The target was a bacterial response regulatory domain-containing protein, with the sequence: MTGKSVMTKPFALIVEDDPKLGRIFVVALGQVGFETALDEDGSHYKHLLETRTPSLILLDVHLPFASGAEILDMIRSDKRWQNIPVVVMTADIAMSKALAKKADFSLLKPISVMRIQEIASKIFSELQQD

The starting design was a 91-residue minibinder, with the sequence: NSFFFSSDGLDEDDEERILKLVLSLMNFVESGELPPNIKSYKFYTQENYDLLKEHFDEIVEFVAKNMGTDKDKTAKYLEKLLKAMEKKLNQ

Here is the predicted structure of the unmutated complex.
Amino acid sequence: MTGKSVMTKPFALIVEDDPKLGRIFVVALGQVGFETALDEDGSHYKHLLETRTPSLILLDVHLPFASGAEILDMIRSDKRWQNIPVVVMTADIAMSKALAKKADFSLLKPISVMRIQEIASKIFSELQQD
Amino acid sequence: NSFFFSSDGLDEDDEERILKLVLSLMNFVESGELPPNIKSYKFYTQENYDLLKEHFDEIVEFVAKNMGTDKDKTAKYLEKLLKAMEKKLNQ
Repeated sequence: MTGKSVMTKPFALIVEDDPKLGRIFVVALGQVGFETALDEDGSHYKHLLETRTPSLILLDVHLPFASGAEILDMIRSDKRWQNIPVVVMTADIAMSKALAKKADFSLLKPISVMRIQEIASKIFSELQQD
Repeated sequence: NSFFFSSDGLDEDDEERILKLVLSLMNFVESGELPPNIKSYKFYTQENYDLLKEHFDEIVEFVAKNMGTDKDKTAKYLEKLLKAMEKKLNQ
């Protein structure tokens, strides 16, 4: 067995343009055990992905400088990232249903922080099962 | 532009503290019950009580908006939380 359970926290990428809500997600995922990075406008996600591969992506679909749907498509088309768990969030029911085919979880706003933490906890637990 | 702390130069520790309190309120509003883990000594402090009181209106507006709940109902949940904290702090 090579080194299991390294002290390094798993990494989550958060793409959310409401700065206060994004910070809530940072705290919420931190409580589960993730180290996080927050892209507040949709302009940094590609650099963040290339710098460090996340184990979870929390993605708001409606962003000022990018489309969350296009971000999800890019993630799914790249062999480096295509299997990363993605939680998409949108206020649009039709968009939520459409993206459920590509995302691992598709959540409607208004948000459920409990559901986000439940999903993150499940993923965190799976990462610990080496 | 932090909405909770834009006016008054809160340090990073106070910002993190109030975000944790807001998260706890959001969980309370969603479940209807105080989460068991918020009964720790870190939650029921005078500092946390003062922050929630100081930023009452901003917190209610933020939580109601993001959870899709009525502002008056959200305010009642925060009042219940503050009363529970007040009772604990007076023991």

The site comprised a target helix bearing Lys20, Arg23, Ile24, Val27 and Ala28, and a neighbouring stretch where the target's Ile111 and Ser112 led from a loop into a helix at Val113 and Met114. The binder's first helix lay across both parts, supported by its second helix and N-terminal loop. All structures and binding effects described here were computed from modelled complexes, not measured.

The first variant carried Glu16Tyr, at a first-helix position with no stable target contact. It scored far below the starting design. The binder could not be placed reliably on the target, a result the original contacts did not explain.

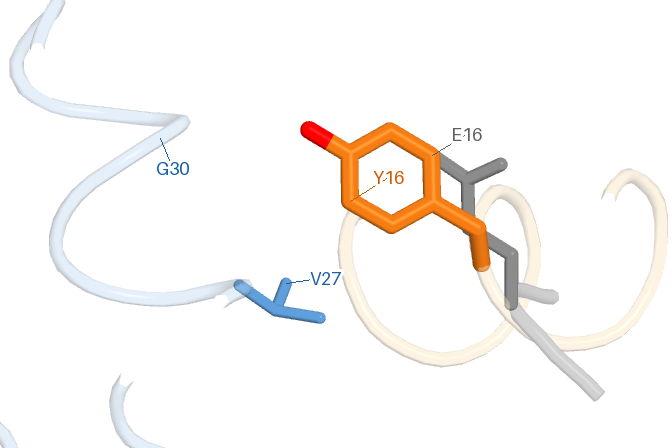
Glu16Tyr is shown near target Val27 and Gly30, with the old side chain gray, the new one orange and target residues blue. Only one of the repeated predictions is pictured each time, with dashes for its possible hydrogen bonds; the discussion ignores those that don't recur across predictions.

Leu23His replaced a first-helix leucine that rested against target Val27, Ala28 and Val113. The mutation was predicted to impair binding severely. No dependable complex emerged, probably because a polar imidazole suited this hydrophobic patch poorly.

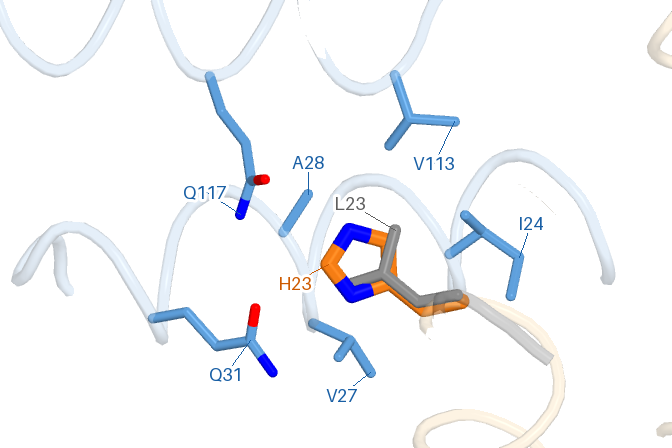
Leu23His is shown with target Ile24, Val27, Ala28 and Val113.

Asn27Gln lengthened a first-helix amide side chain that touched target Met114. This variant scored above the starting design and became the working design. Binder Gln27 hydrogen-bonded to target Gln117, and binder Glu30 gained hydrogen bonds to the backbone of target Val113 and Met114. The extra methylene likely brought the amide within reach of a partner.

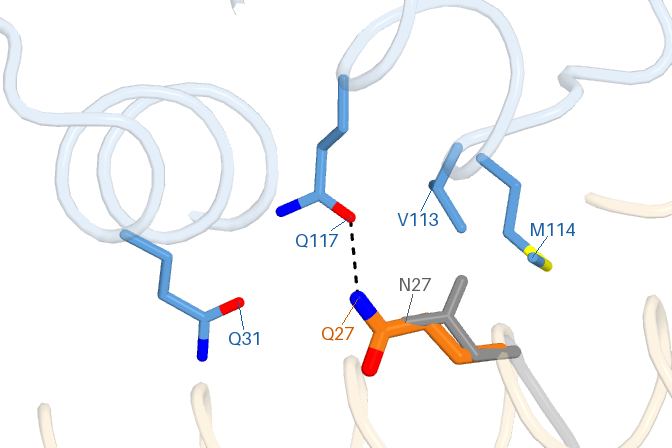
Asn27Gln is shown with target Gln31, Met114 and Gln117.

Phe5Tyr, Phe62Val and Met67Tyr were introduced together. Binder Phe5, in a loop, had no regular partner; in the second helix, Phe62 covered target Lys20, Leu21 and Ile24, and Met67 grazed target Pro110 and Ile111. The variant was expected to be a much weaker binder than the working design. Val62 reached only target Lys20, the tyrosines added little, and binder Asn66 lost its backbone hydrogen bond with target Ile111. Reduced aromatic packing was a plausible cause, though it was not isolated.

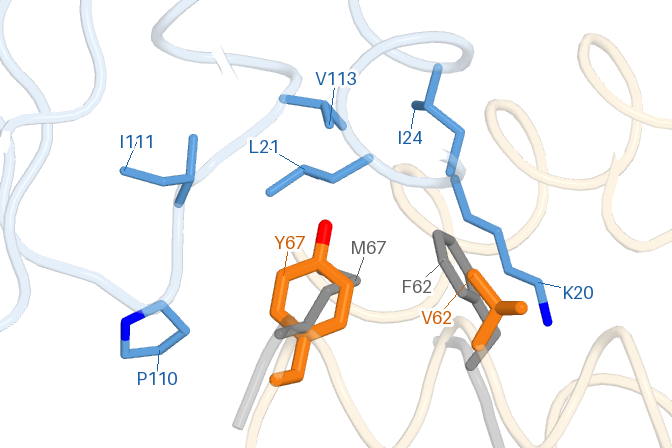
Phe62Val and Met67Tyr are shown with target Lys20, Leu21, Ile24, Pro110 and Ile111.

Gln27Met exchanged the amide bonded to target Gln117 for a thioether. It scored below the working design. Methionine leaned on target Met114 instead, which apparently did not make up for the hydrogen bond.

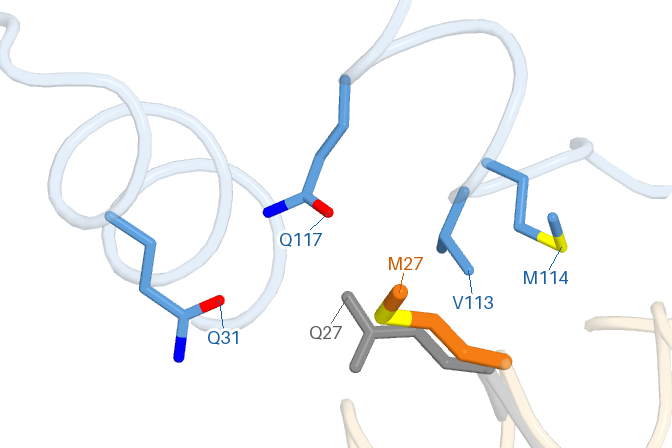
Gln27Met is shown with target Met114 and Gln117.

The next variant combined Gln27Asp, Ser31Ala and Phe62Glu, altering the binder's contacts with target Gln117, Met114 and the patch around Ile24, respectively. Predicted binding was greatly impaired, and the binding mode was unresolved. Placing carboxylates beside hydrophobic surface may have been costly, but the three effects could not be separated.

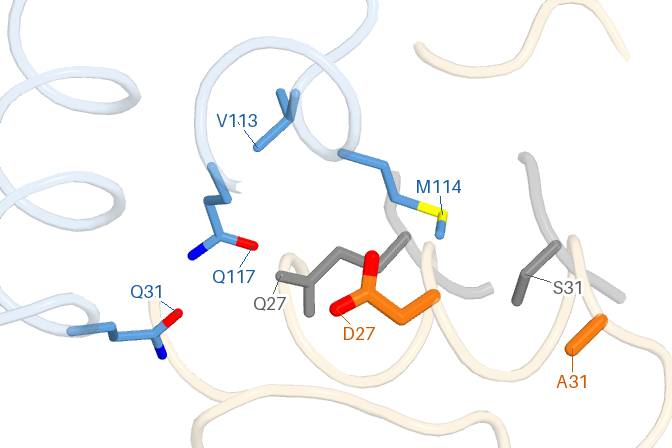
Gln27Asp and Ser31Ala are shown with target Val113, Met114 and Gln117.

Glu15Asp, Leu19Ala and Lys76Glu came next. In the binder's first helix, Glu15 formed a salt bridge with target Arg23 and Leu19 touched target Arg23, Ile24 and Val27; Lys76, in its third helix, had no lasting target contact. The set was predicted to improve binding and was carried forward. The salt bridge disappeared, Ala19 met only target Arg23 and Glu76 remained unengaged, while binder Gln27 gained a hydrogen bond to target Gln31. Smaller side chains may have let the helix settle differently, although no single mutation could be credited.

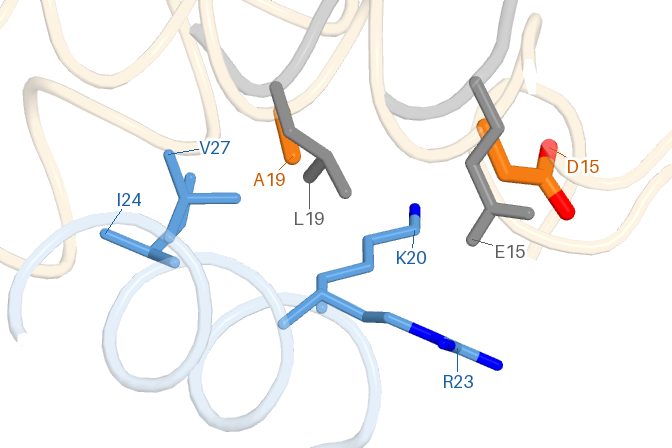
Leu19Ala and Glu15Asp are shown with target Arg23, Ile24 and Val27.

Glu16Tyr was then made in this new working design, where Glu16 lightly brushed target Val27. It scored about level. Tyr16 lay against target Arg23 and Val26, and binder Phe3 picked up target Leu38, His44 and Leu48, while binder Phe4 left target Lys20. The contrast with the first variant suggested that tolerance of this tyrosine depended on the surrounding sequence. It was not retained.

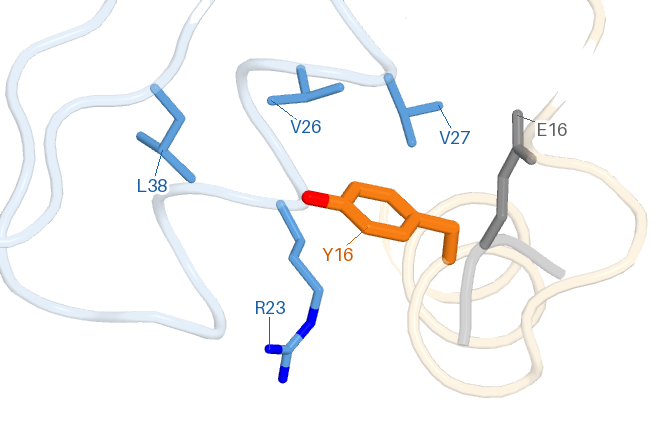
Glu16Tyr is shown with target Arg23, Val26, Val27 and Leu38.

Another variant joined Lys20Gln, Lys42Glu and Met67Leu. Binder Lys20 touched target Val27, the binder's loop residue Lys42 had no consistent partner, and its Met67 skimmed target Pro110 and Ile111. Predicted binding was essentially unchanged, and the working design stood. Gln20 kept the old contact and hydrogen-bonded to target Gln31, while Leu67 took over from binder Met26 against target Ile111, so gains and losses may have cancelled.

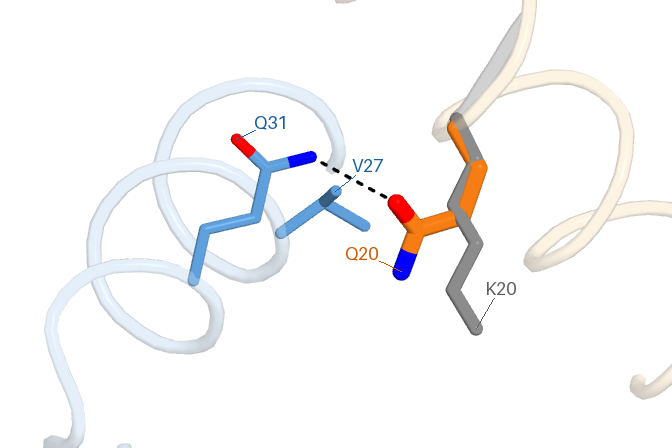
Lys20Gln is shown with target Val27 and Gln31.

Ser2Asn altered an N-terminal loop residue that did not regularly meet the target. The variant scored on a par with the working design and was not kept. Asparagine found no partner either, and the loss of binder Phe4's contact with target Lys20 seemed to matter little.

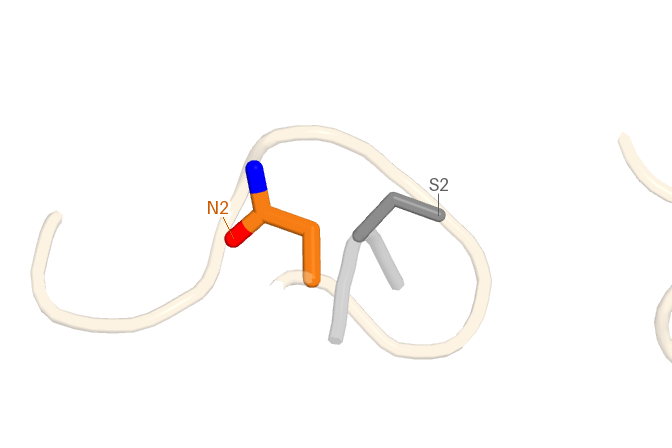
Ser2Asn is shown with no target residue close enough to draw.

Met26Tyr replaced a first-helix side chain nestled among target Ile24, Ile111 and Val113. The result was expected to be a weaker binder. Tyr26 packed against target Val113 and Met114 and hydrogen-bonded to their backbone, while binder Glu30 lost its bonds to target Ser112 and Val113. The rigid phenol appeared to compete with the glutamate for its site.

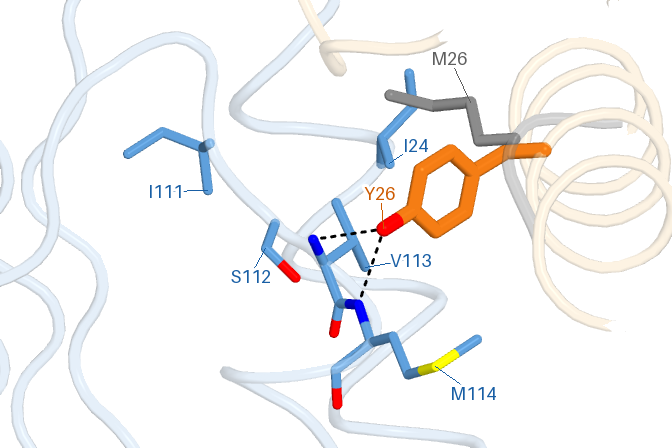
Met26Tyr is shown with target Ile24, Ile111, Ser112, Val113 and Met114.

Asn1Gln, Leu23Arg and Asn66Asp were tested as a group. Binder Asn1 had no persistent contact, whereas Leu23 met target Val27, Ala28, Gln31 and Val113, and binder Asn66 paired backbone to backbone with target Ile111. The group scored far below the working design and gave no reliable placement. Burying a charge at position 23 was a likely contributor, in line with Leu23His, though the other mutations could have played a part.

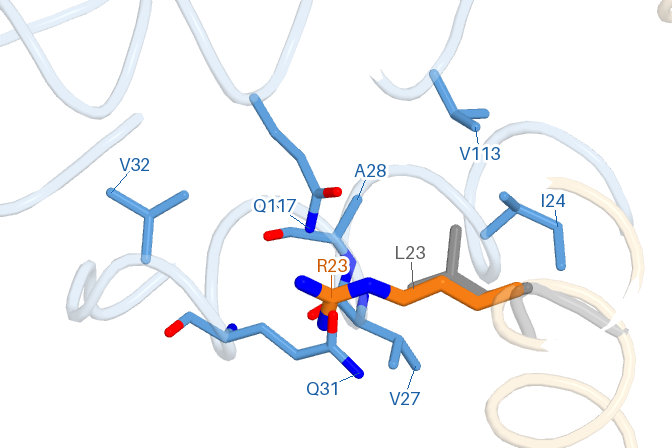
Leu23Arg is overlaid on the earlier design's pose, with target Val27, Ala28, Gln31 and Val113.

Phe4Leu changed the binder loop residue that touched target Lys20. Expected binding stayed much the same, and phenylalanine was retained. Leucine made no sustained contact, again suggesting that this interaction was dispensable.

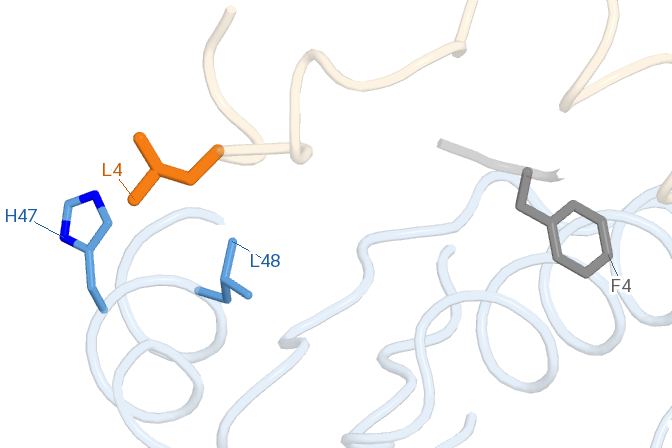
Phe4Leu is shown with target His47 and Leu48, the old binder overlaid on the new pose.

Gln27Glu, Ser31Ala and Glu58Tyr followed. Binder Gln27 bonded to target Gln31 and Gln117, binder Ser31 touched target Met114, and Glu58 in the binder's second helix had no regular partner. A much weaker binder was predicted. The binder shifted: Glu27 and Ala31 were disengaged, Tyr58 met target Lys20, and the N-terminal loop reached target Glu40 and His44. These new contacts apparently could not replace those lost along the first helix, and which mutation drove the shift was unclear.

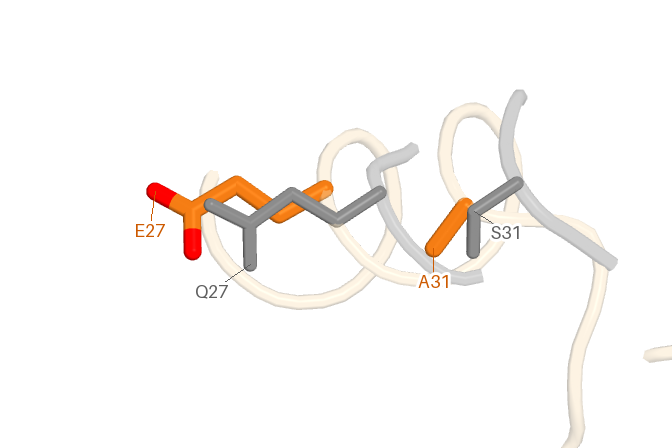
Gln27Glu and Ser31Ala are shown with the old binder overlaid on the new pose and no target residue close enough to draw.

Glu30Gln neutralized a first-helix residue that hydrogen-bonded to target Ser112 and the backbone of target Val113 and Met114. It was predicted to impair binding greatly. Gln30 kept all but the Val113 bond, while binder Gln27 lost target Gln31 and binder Ser31 lost target Met114. Backbone NH groups at the start of a helix favor a carboxylate, so a neutral amide probably capped this target helix less well.

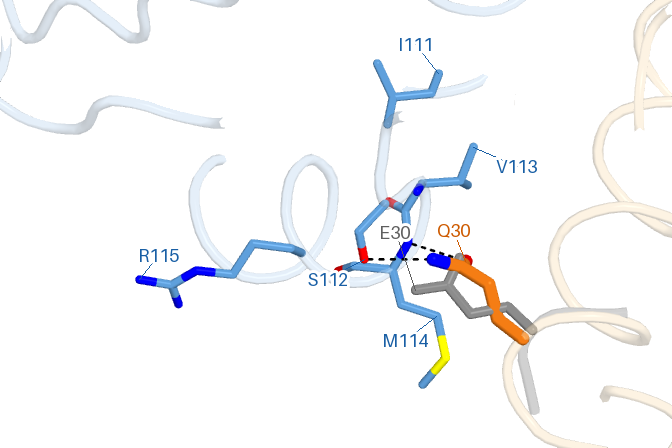
Glu30Gln is shown with target Ser112, Val113, Met114 and Arg115.

Phe4Tyr, Leu23His and Glu30Ala together altered the residues facing target Lys20, the patch around Val27 and the helix start at Val113, respectively. This variant scored far below the working design, with no trustworthy bound arrangement. The result agreed with the single mutations at binder positions 23 and 30, without revealing each one's share.

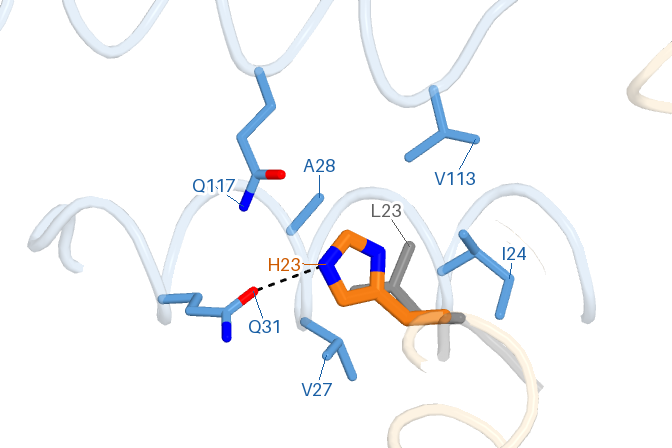
Leu23His is shown with target Val27, Ala28, Gln31 and Val113.

Lys20Gln and Met67Leu were also combined with Gln27Leu. The lysine touched target Val27, the methionine grazed target Pro110 and Ile111, and the glutamine bonded to target Gln31 and Gln117. Little change in binding was predicted, and the set was not adopted. Leu27 rested on target Val113 and Met114, binder Leu67 met target Ile111, and binder Gln20 bonded to target Gln31. Together these may have offset the missing Gln27 bonds.

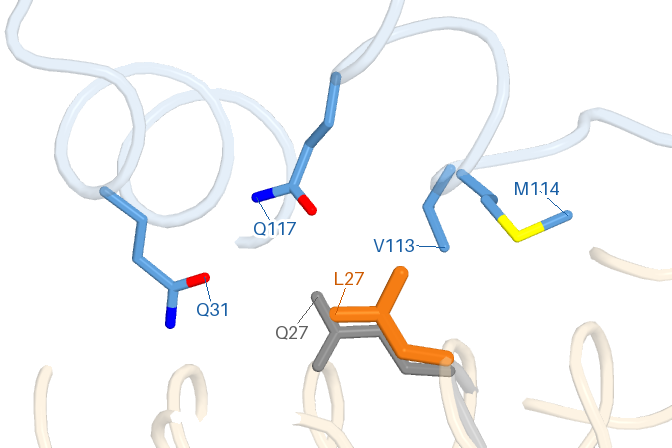
Gln27Leu is shown with target Gln31, Val113, Met114 and Gln117.

Tyr41Lys replaced a binder loop residue with no enduring target contact. It scored below the working design. Lysine also stayed off the target, but binder Gln27 lost its bond to target Gln31 while binder Leu23 gained contact with target Ile24. The effect was presumably indirect, perhaps through the binder's own packing.

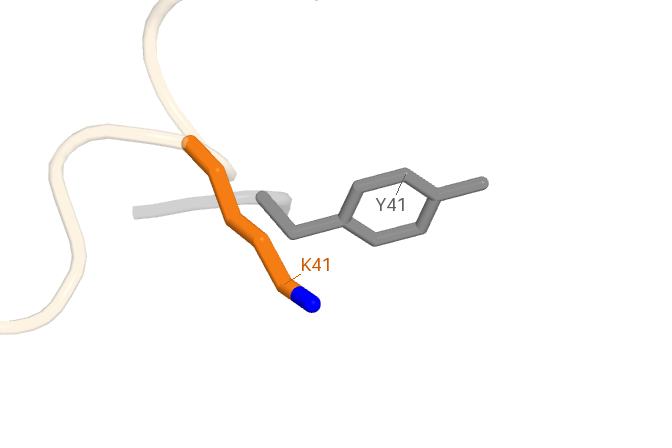
Tyr41Lys is shown with no target residue close enough to draw.

The best design carried Glu15Asp, Leu19Ala, Asn27Gln and Lys76Glu, scored far above the starting design and had a confidently predicted interface. Its sequence was: NSFFFSSDGLDEDDDERIAKLVLSLMQFVESGELPPNIKSYKFYTQENYDLLKEHFDEIVEFVAKNMGTDKDKTAEYLEKLLKAMEKKLNQ

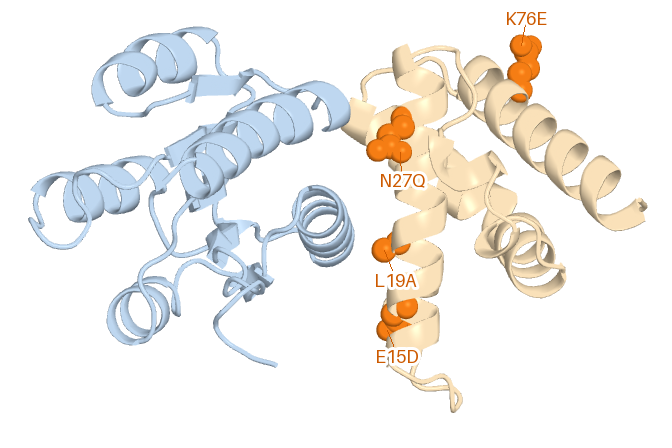
The whole final complex is shown with the target pale blue, the binder pale orange and side chains that differ from the start as orange spheres.

Overall, the predictions favored a hydrophobic core contact with polar anchors at its edge. Binder Val22, Leu23 and a flexible Met26 covered target Ile24, Val27, Ala28, Ile111 and Val113, and the binder's aromatic Phe62 covered target Lys20, Leu21 and Ile24. A glutamate was favored at binder position 30 to cap the target helix beginning at Val113, and binder Asn66 supplied backbone pairing with target Ile111. At binder position 27, glutamine reached target Gln31 and Gln117 and was preferred to asparagine or methionine, though leucine was tolerated alongside other mutations. Shorter residues at binder positions 15 and 19 were favored as part of a set, and the mutations at 2 and 4 mattered little. The predictions argued against polar or charged residues at binder position 23, tyrosine at 26, a neutral residue at 30 and lysine at 41; combined mutations also suggested, less firmly, avoiding an acid at 27 and loss of the ring at 62.